How does a small protein hold on to a surface that offers almost no charge to pair with? The site here, on the excreted virulence factor EspC from Carbonactinospora thermoautotrophica, is mostly helical and hydrophobic, with small alanines and valines lying among large aromatic rings. A binder has to cover that uneven surface without crowding it. All structures and binding effects described here are computed, not measured, and may be mistaken.

Target sequence: MGMSAGVGDGFHVQPDGLVKVGDELSGLSDQIEKVAEQARAAAEPVAGLGRGWAAVQAFQECAEAWGQHLRGAAERARAAGDRLKLTASKYAAADDLARMTFHRVLRDLGGQARW

Starting binder, 67 residues: MTKKERLLRRIDELIEKAEKKGSKKGKDFVIILKAQRVMVESAEEDEVEGLEKRFEGPISAIKPDLD

Predicted structure:
């Protein structure tokens, strides 16, 4: 909370630390998009099976919802990464806010587990 | 063993059974099961139970043919 001697100054998130976390969130978004494409590609042959088959219908409903879930998570991770990088560029006012934003993003990504 | 690992193992067992059938229906089941496997692999541990519940319909539809 307060400053302390020595390494106490290291508790502040430096602007390049915010950019680094922002880049990690952008990388996570890229990874989620890759996974979503892998799931979509794996599901493509299922669409070629008969639609009257209950297993195909149930799977397609689940796959659509899952794809929407993953795309939403990727969008939120990218937006959070972009906000951290923007905050780093406005550094003078934002040390504590940027750290709190990072924690909110992690919690929000976890909150999507309700899918 | 995690819920994710258990579900992946169950899916792999069903794939093996469906492949051994060698029928067209068995091959179609493998296609569905492999897609389900990719979805489970992409899930965080706290998402696995929801996926498992959604998979019960497809699994119930194929299980009589795998016996």
């Amino acid at each position: 909370m307060g400053m302390s001697a020595g390494v106490g100054d290291g508790f502040h998130v430096q602007p390049d630390g915010l950019v680094k976390v922002g880049d990690e969130l952008s990388g996570l978004s890229d990874q989620i998009e890759k996974v979503a494409e892998q799931a979509r590609a794996a599901a493509e042959p299922v669409a070629g099976l008969g639609r009257g088959w209950a297993a195909v219908q149930a799977f397609q409903e689940c796959a659509e919802a899952w794809g929407q879930h993953l795309r939403g998570a990727a969008e939120r991770a990218r937006a959070a990464g972009d906000r951290l990088k923007l905050t780093a560029s406005k550094y003078a006012a934002a040390d504590d806010l940027a750290r709190m934003t990072f924690h909110r993003v992690l919690r929000d990504l976890g909150g999507q587990a309700r899918w | 063993m995690t819920k994710k690992e258990r579900l992946l193992r169950r899916i792999d067992e069903l794939i093996e059974k469906a492949e051994k059938k060698g029928s067209k229906k068995g091959k179609d089941f493998v296609i569905i099961l492999k897609a389900q496997r990719v979805m489970v692999e992409s899930a965080e541990e706290d998402e696995v139970e929801g996926l498992e519940k959604r998979f019960e319909g497809p699994i119930s539809a194929i299980k009589p043919d795998l016996d």

The binder's second helix lays I31 and I32 against target V46 and L49, and M39 between target F59 and W66. A43, in the following loop, also meets target W66, as do E47 and L51 of the third helix. Each trial makes one or two swaps in the template, the best design so far, and is judged against it.

Trial 1 makes the swap M39F, and predicted affinity goes up. The methionine in the second helix touches target F59, C62, A63 and W66; the phenylalanine gives up C62 and adds target A39. A rigid ring probably fills the space between the two target aromatics better than a flexible chain. F39 enters the template.

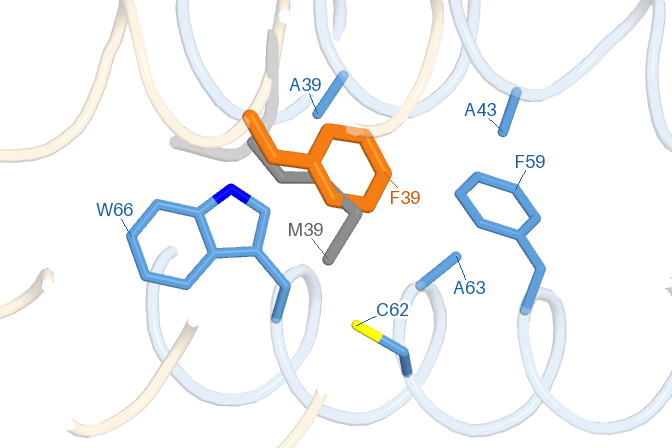
M39F beside target F59, A63 and W66, with the old side chain gray, the new one orange and target residues blue. The close-ups each come from a single predicted structure, whose polar contacts are dashed; some don't hold up in repeat predictions, and the text doesn't count them.

In trial 2, predicted affinity after E44D turns out lower. Neither acid at this loop position keeps a steady hold on the target, so the contacts do not explain the loss. The template retains E44.

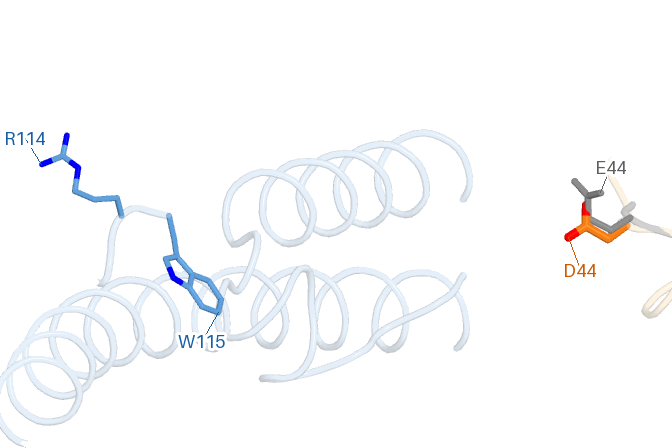
E44D, shown with target R114 and W115.

For trial 3, A43Y with E47M, the model gives severely impaired binding. The tyrosine keeps the loop's contact with target W66 and reaches target L70. The methionine, however, loses everything the glutamate has: packing against target W66, H69 and W115, and a hydrogen bond to H69. Either a crowded loop or the missing polar anchor could be responsible, and both swaps are dropped.

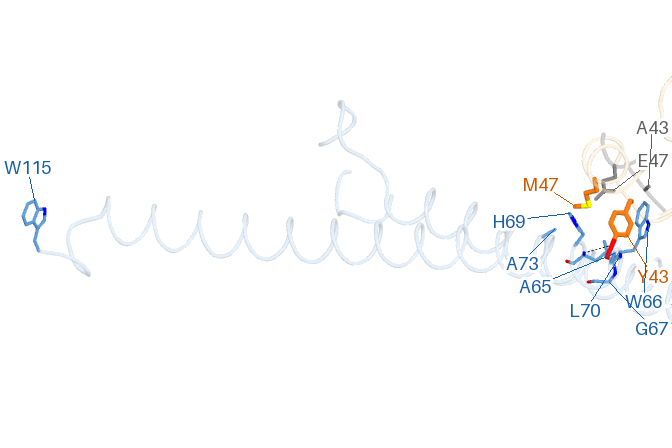
A43Y and E47M with target W66, H69, L70 and W115.

Trial 4 sets E44P with R54K against the template, and the predicted advantage goes to the template. Proline makes no steady contact from the loop. In the third helix, arginine lies against target C62 and A65, which lysine only grazes. Thinner packing may matter, but so may a stiffer loop.

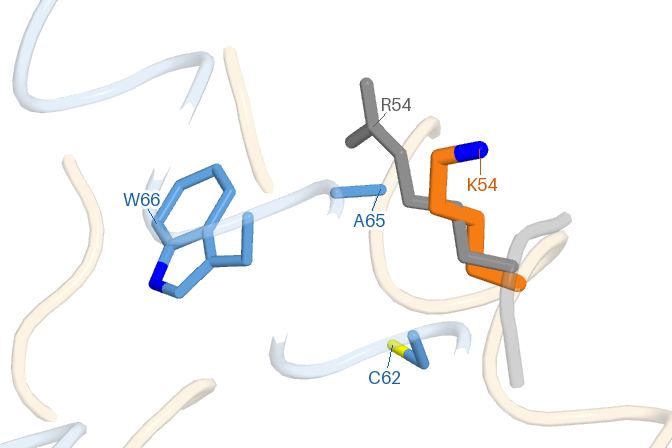
R54K next to target C62, A65 and W66.

With A43V in trial 5, computed affinity drops sharply. Valine touches target W66 just as alanine does, and binder S42 even gains a hydrogen bond to that tryptophan, so the contacts alone give no reason. Plausibly this turn between helices has no room for a branched side chain. Alanine stays.

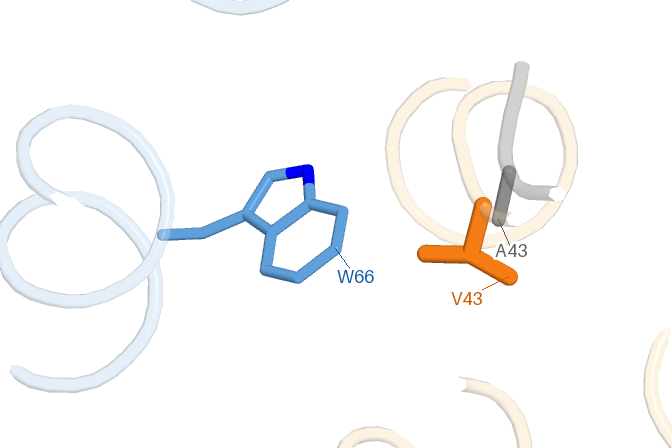
A43V against target W66.

Trial 6 pairs E44P with R54F, and expected affinity comes out far lower. The proline now touches target W115, the phenylalanine adds target W66 to the arginine's partners, and binder F39 reaches target A43. More contacts evidently need not mean a better design. Alongside P44, phenylalanine fares worse than lysine did, though the proline's own cost is unknown. Neither swap is kept.

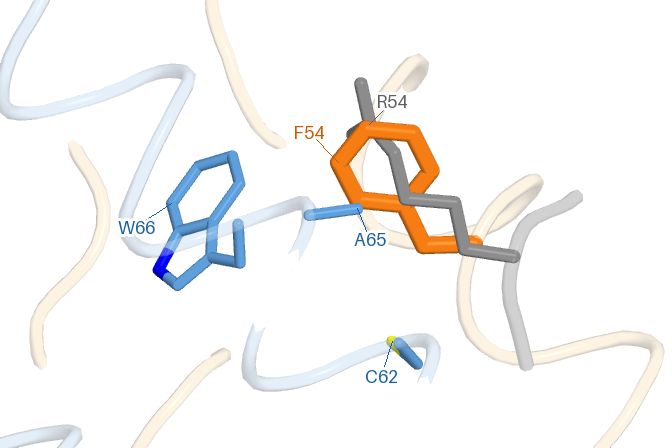
R54F with target C62, A65 and W66.

The model's answer to F39W, in trial 7, is essentially unaltered binding. Tryptophan keeps the phenylalanine's partners, adds target C62 and donates a hydrogen bond to the backbone of target A39, while binder R54 loses C62. Gains and losses may cancel. The pocket appears to accept either ring, and F39 remains.

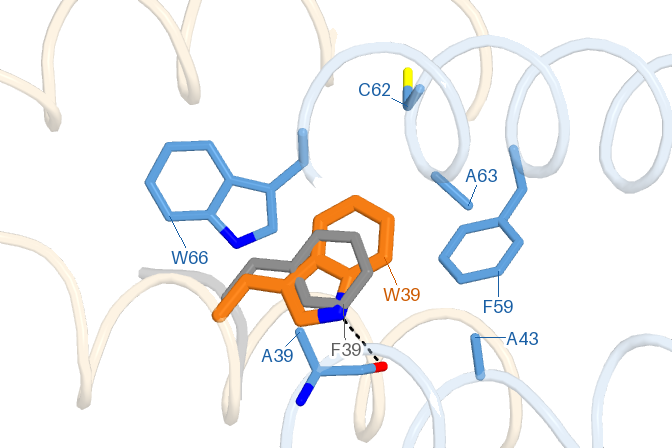
F39W among target A39, F59, C62, A63 and W66.

Trial 8 compares E47D with the template, and the prediction is about a tie. The shorter acid loses target W115 but still lies against target W66 and hydrogen-bonds to target H69. This suggests that the carboxylate matters more than its reach. The template keeps E47.

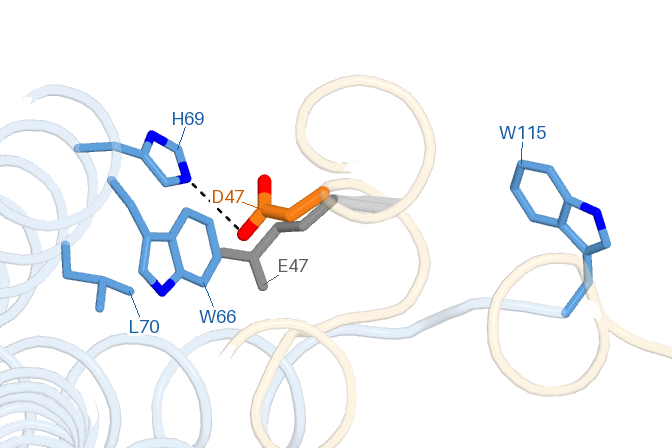
E47D near target W66, H69 and W115.

In trial 9, G50T with F55A sends predicted affinity up. Both sit in the third helix. Threonine reaches target W115, where glycine has no steady contact. Alanine gives up the ring's contact with target C62, which binder F39 now picks up, while binder Q36 loosens from target F59. The gain could come from the new contact, a steadier helix without glycine, or more room around F39. Both swaps join the template.

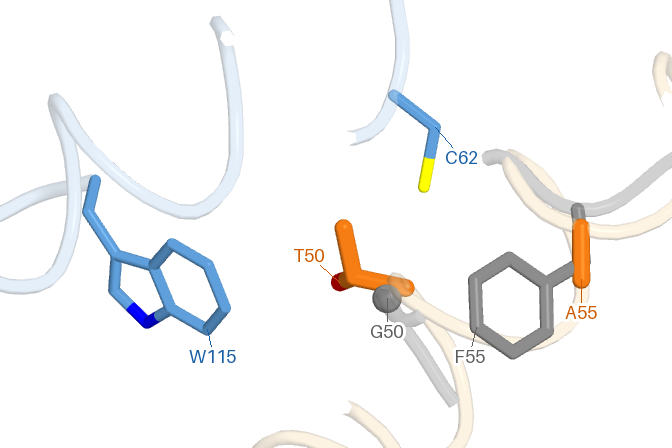
G50T and F55A with target C62 and W115.

After E47R and L51I in trial 10, modelled affinity is much lower. The pose shifts. Arginine touches only target H69, without the hydrogen bond, while isoleucine still meets target W66 as leucine does. Replacing the acid with a positive charge is a plausible cause, but a side chain that branches near the backbone could also disturb the helix at 51. Both are discarded.

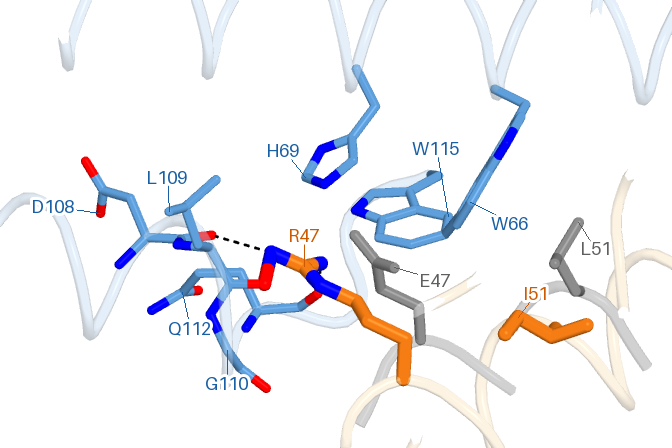
E47R and L51I with target W66, H69 and W115.

For trial 11, S42T, the model returns roughly unchanged binding. At the end of the second helix, serine only brushes target V35 and W66, and threonine brushes target V35 and Q38. Binder A35 gains target A42, while binder E47 loses target W115. This edge position seems indifferent to an extra methyl group, and the template stays as it is.

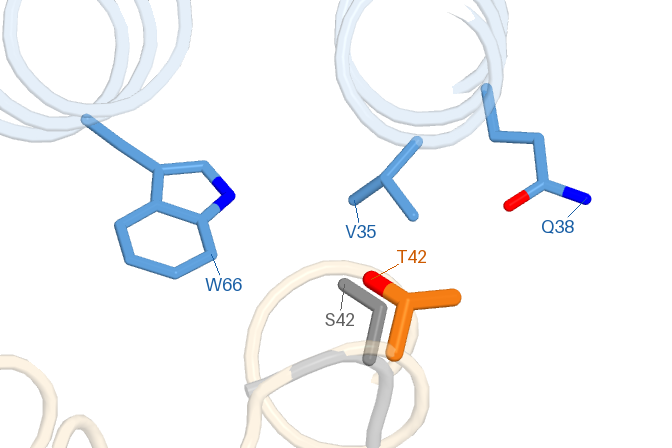
S42T beside target V35, Q38 and W66.

Trial 12 weighs A35L with A43L, and the prediction favors the template by a wide margin. The variant cannot be placed on the target with confidence, so its contacts are unknown. In the template, A35 of the second helix touches target F59, and A43 touches target W66. A leucine at either spot might hold the surfaces apart.

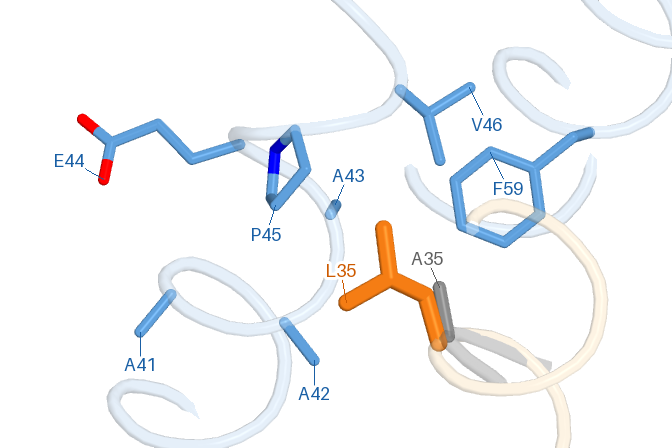
A35L, with the variant laid onto the earlier design's pose, near target A42, V46 and F59.

R54Y, in trial 13, leaves predicted affinity about flat. Tyrosine keeps target C62 and A65 and adds target W66, while a few contacts elsewhere slip, including binder E47 with target W115. On this template, then, position 54 needs no positive charge and can take a ring, so trial 6 is no general verdict on aromatics here. R54 is retained.

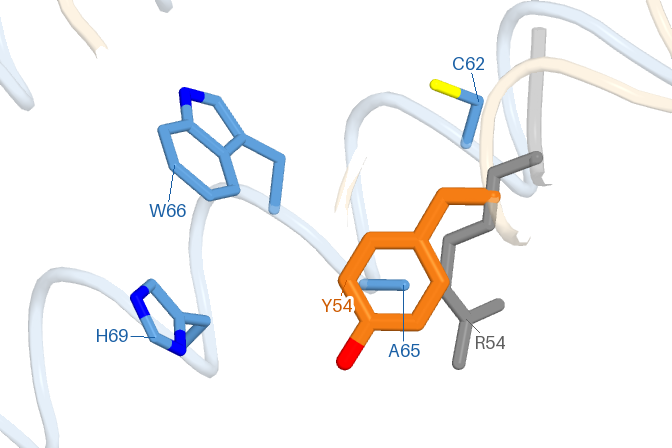
R54Y with target C62, A65, W66 and H69.

In trial 14, computed affinity following F39T and L51M ends up far lower. Threonine keeps only target W66 from the phenylalanine's broad patch, whereas methionine preserves the leucine's contact with that tryptophan. Binder Q36, V38 and S42 make new contacts, apparently without compensating. An underfilled pocket at 39 is the likelier cause, though L51M is not tested alone. Neither is carried forward.

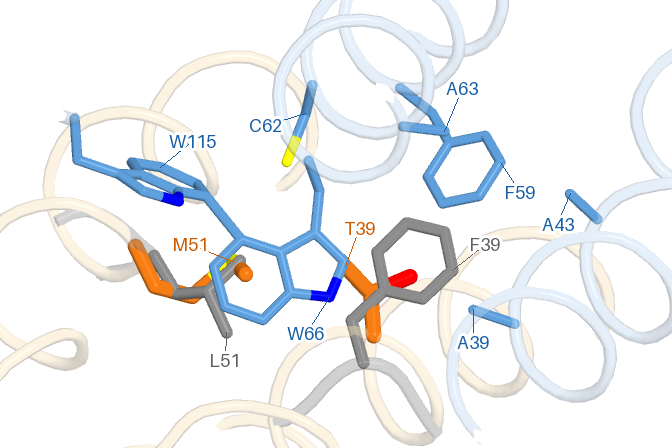
F39T and L51M with target A39, F59, C62, A63 and W66.

Given S42W with E47W in trial 15, the model predicts greatly weakened binding. No reliable arrangement of the complex emerges. The swaps put bulky rings on both sides of the loop, near target W66, and remove the acid that bonds to target H69. Crowding or the lost bond could explain the result, and the template stands.

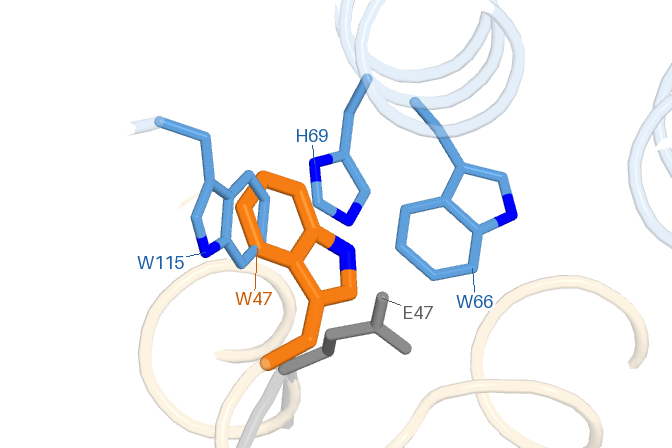
E47W, with the variant laid onto the earlier design's pose, near target W66, H69 and W115.

Trial 16 matches Q36L with S42T against the template, and the predicted advantage goes to the variant. Glutamine in the second helix merely skims target F59 and C62, whereas leucine packs against F59. Threonine again only brushes the target. Since S42T alone made little difference on this same template, the leucine probably earns the credit, offering the aromatic ring a hydrocarbon in place of a polar amide. Both swaps enter the template.

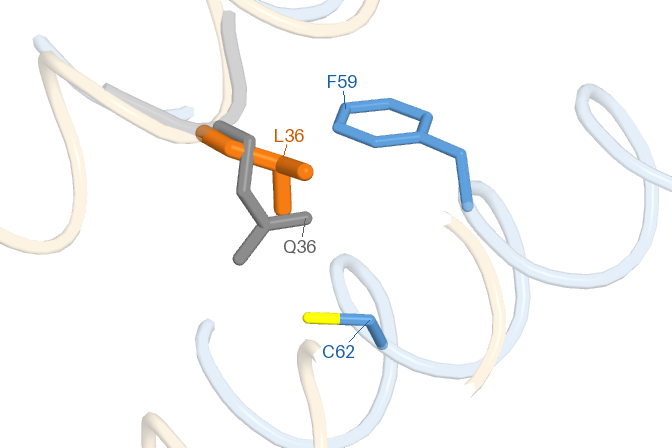
Q36L beside target F59 and C62.

With A35L and L51V in trial 17, expected affinity falls steeply. The variant has no trustworthy pose, and is set aside. In the template, A35 sits against target A42 and F59, and L51 against target W66. Both variants carrying A35L lose their pose, which hints at a tight fit at 35, although each carries a second swap.

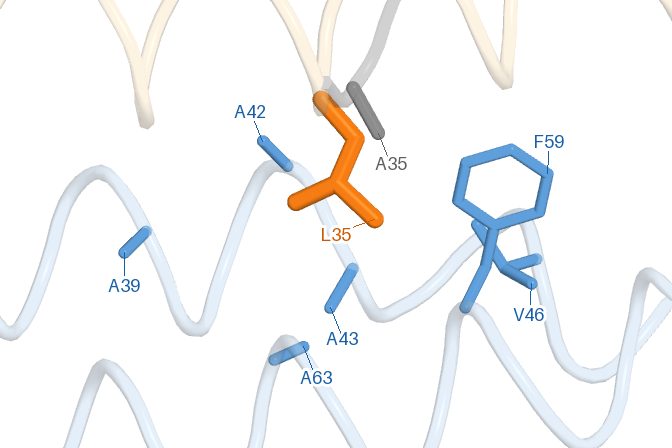
A35L among target A39, A42, V46 and F59.

The best design is therefore that of trial 16, carrying Q36L, M39F, S42T, G50T and F55A. It is predicted to bind far better than the start, with a confidently modelled interface.

Final binder: MTKKERLLRRIDELIEKAEKKGSKKGKDFVIILKALRVFVETAEEDEVETLEKRAEGPISAIKPDLD

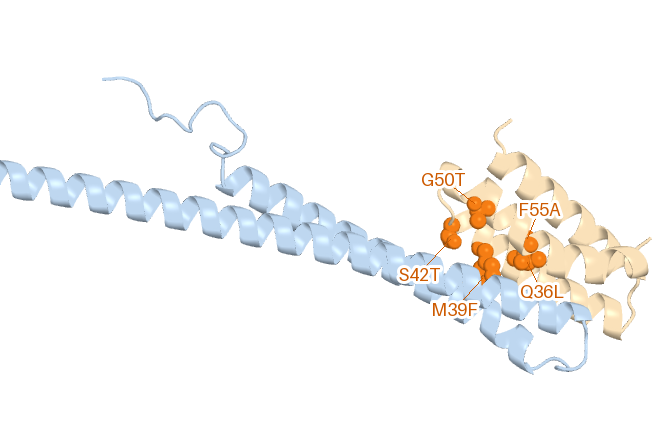
The whole final complex, target pale blue and binder pale orange, with side chains that differ from the start as orange spheres.

For this target, the predictions favor a hydrophobic face centered on an aromatic at binder position 39, phenylalanine or tryptophan, between target F59 and W66. Leucine at 36 covers target F59, and L51 meets target W66. Binder D28, I31 and I32 extend the interface over target V46, L49 and W53, and P58 and A61 over target A58 and A55, though none of these binder positions is varied. An acid at 47, long or short, supplies the hydrogen bond to target H69. Position 54 accepts arginine or tyrosine, and 42 serine or threonine. T50 and A55 are favored as a pair, although T50 has no steady target contact in the final model.

The predictions argue against enlarging binder A43 or shortening E44 to aspartate. Less certainly, since the evidence comes from paired swaps, they also argue against leucine at 35, a small residue at 39, proline at 44 and giving up the acid at 47.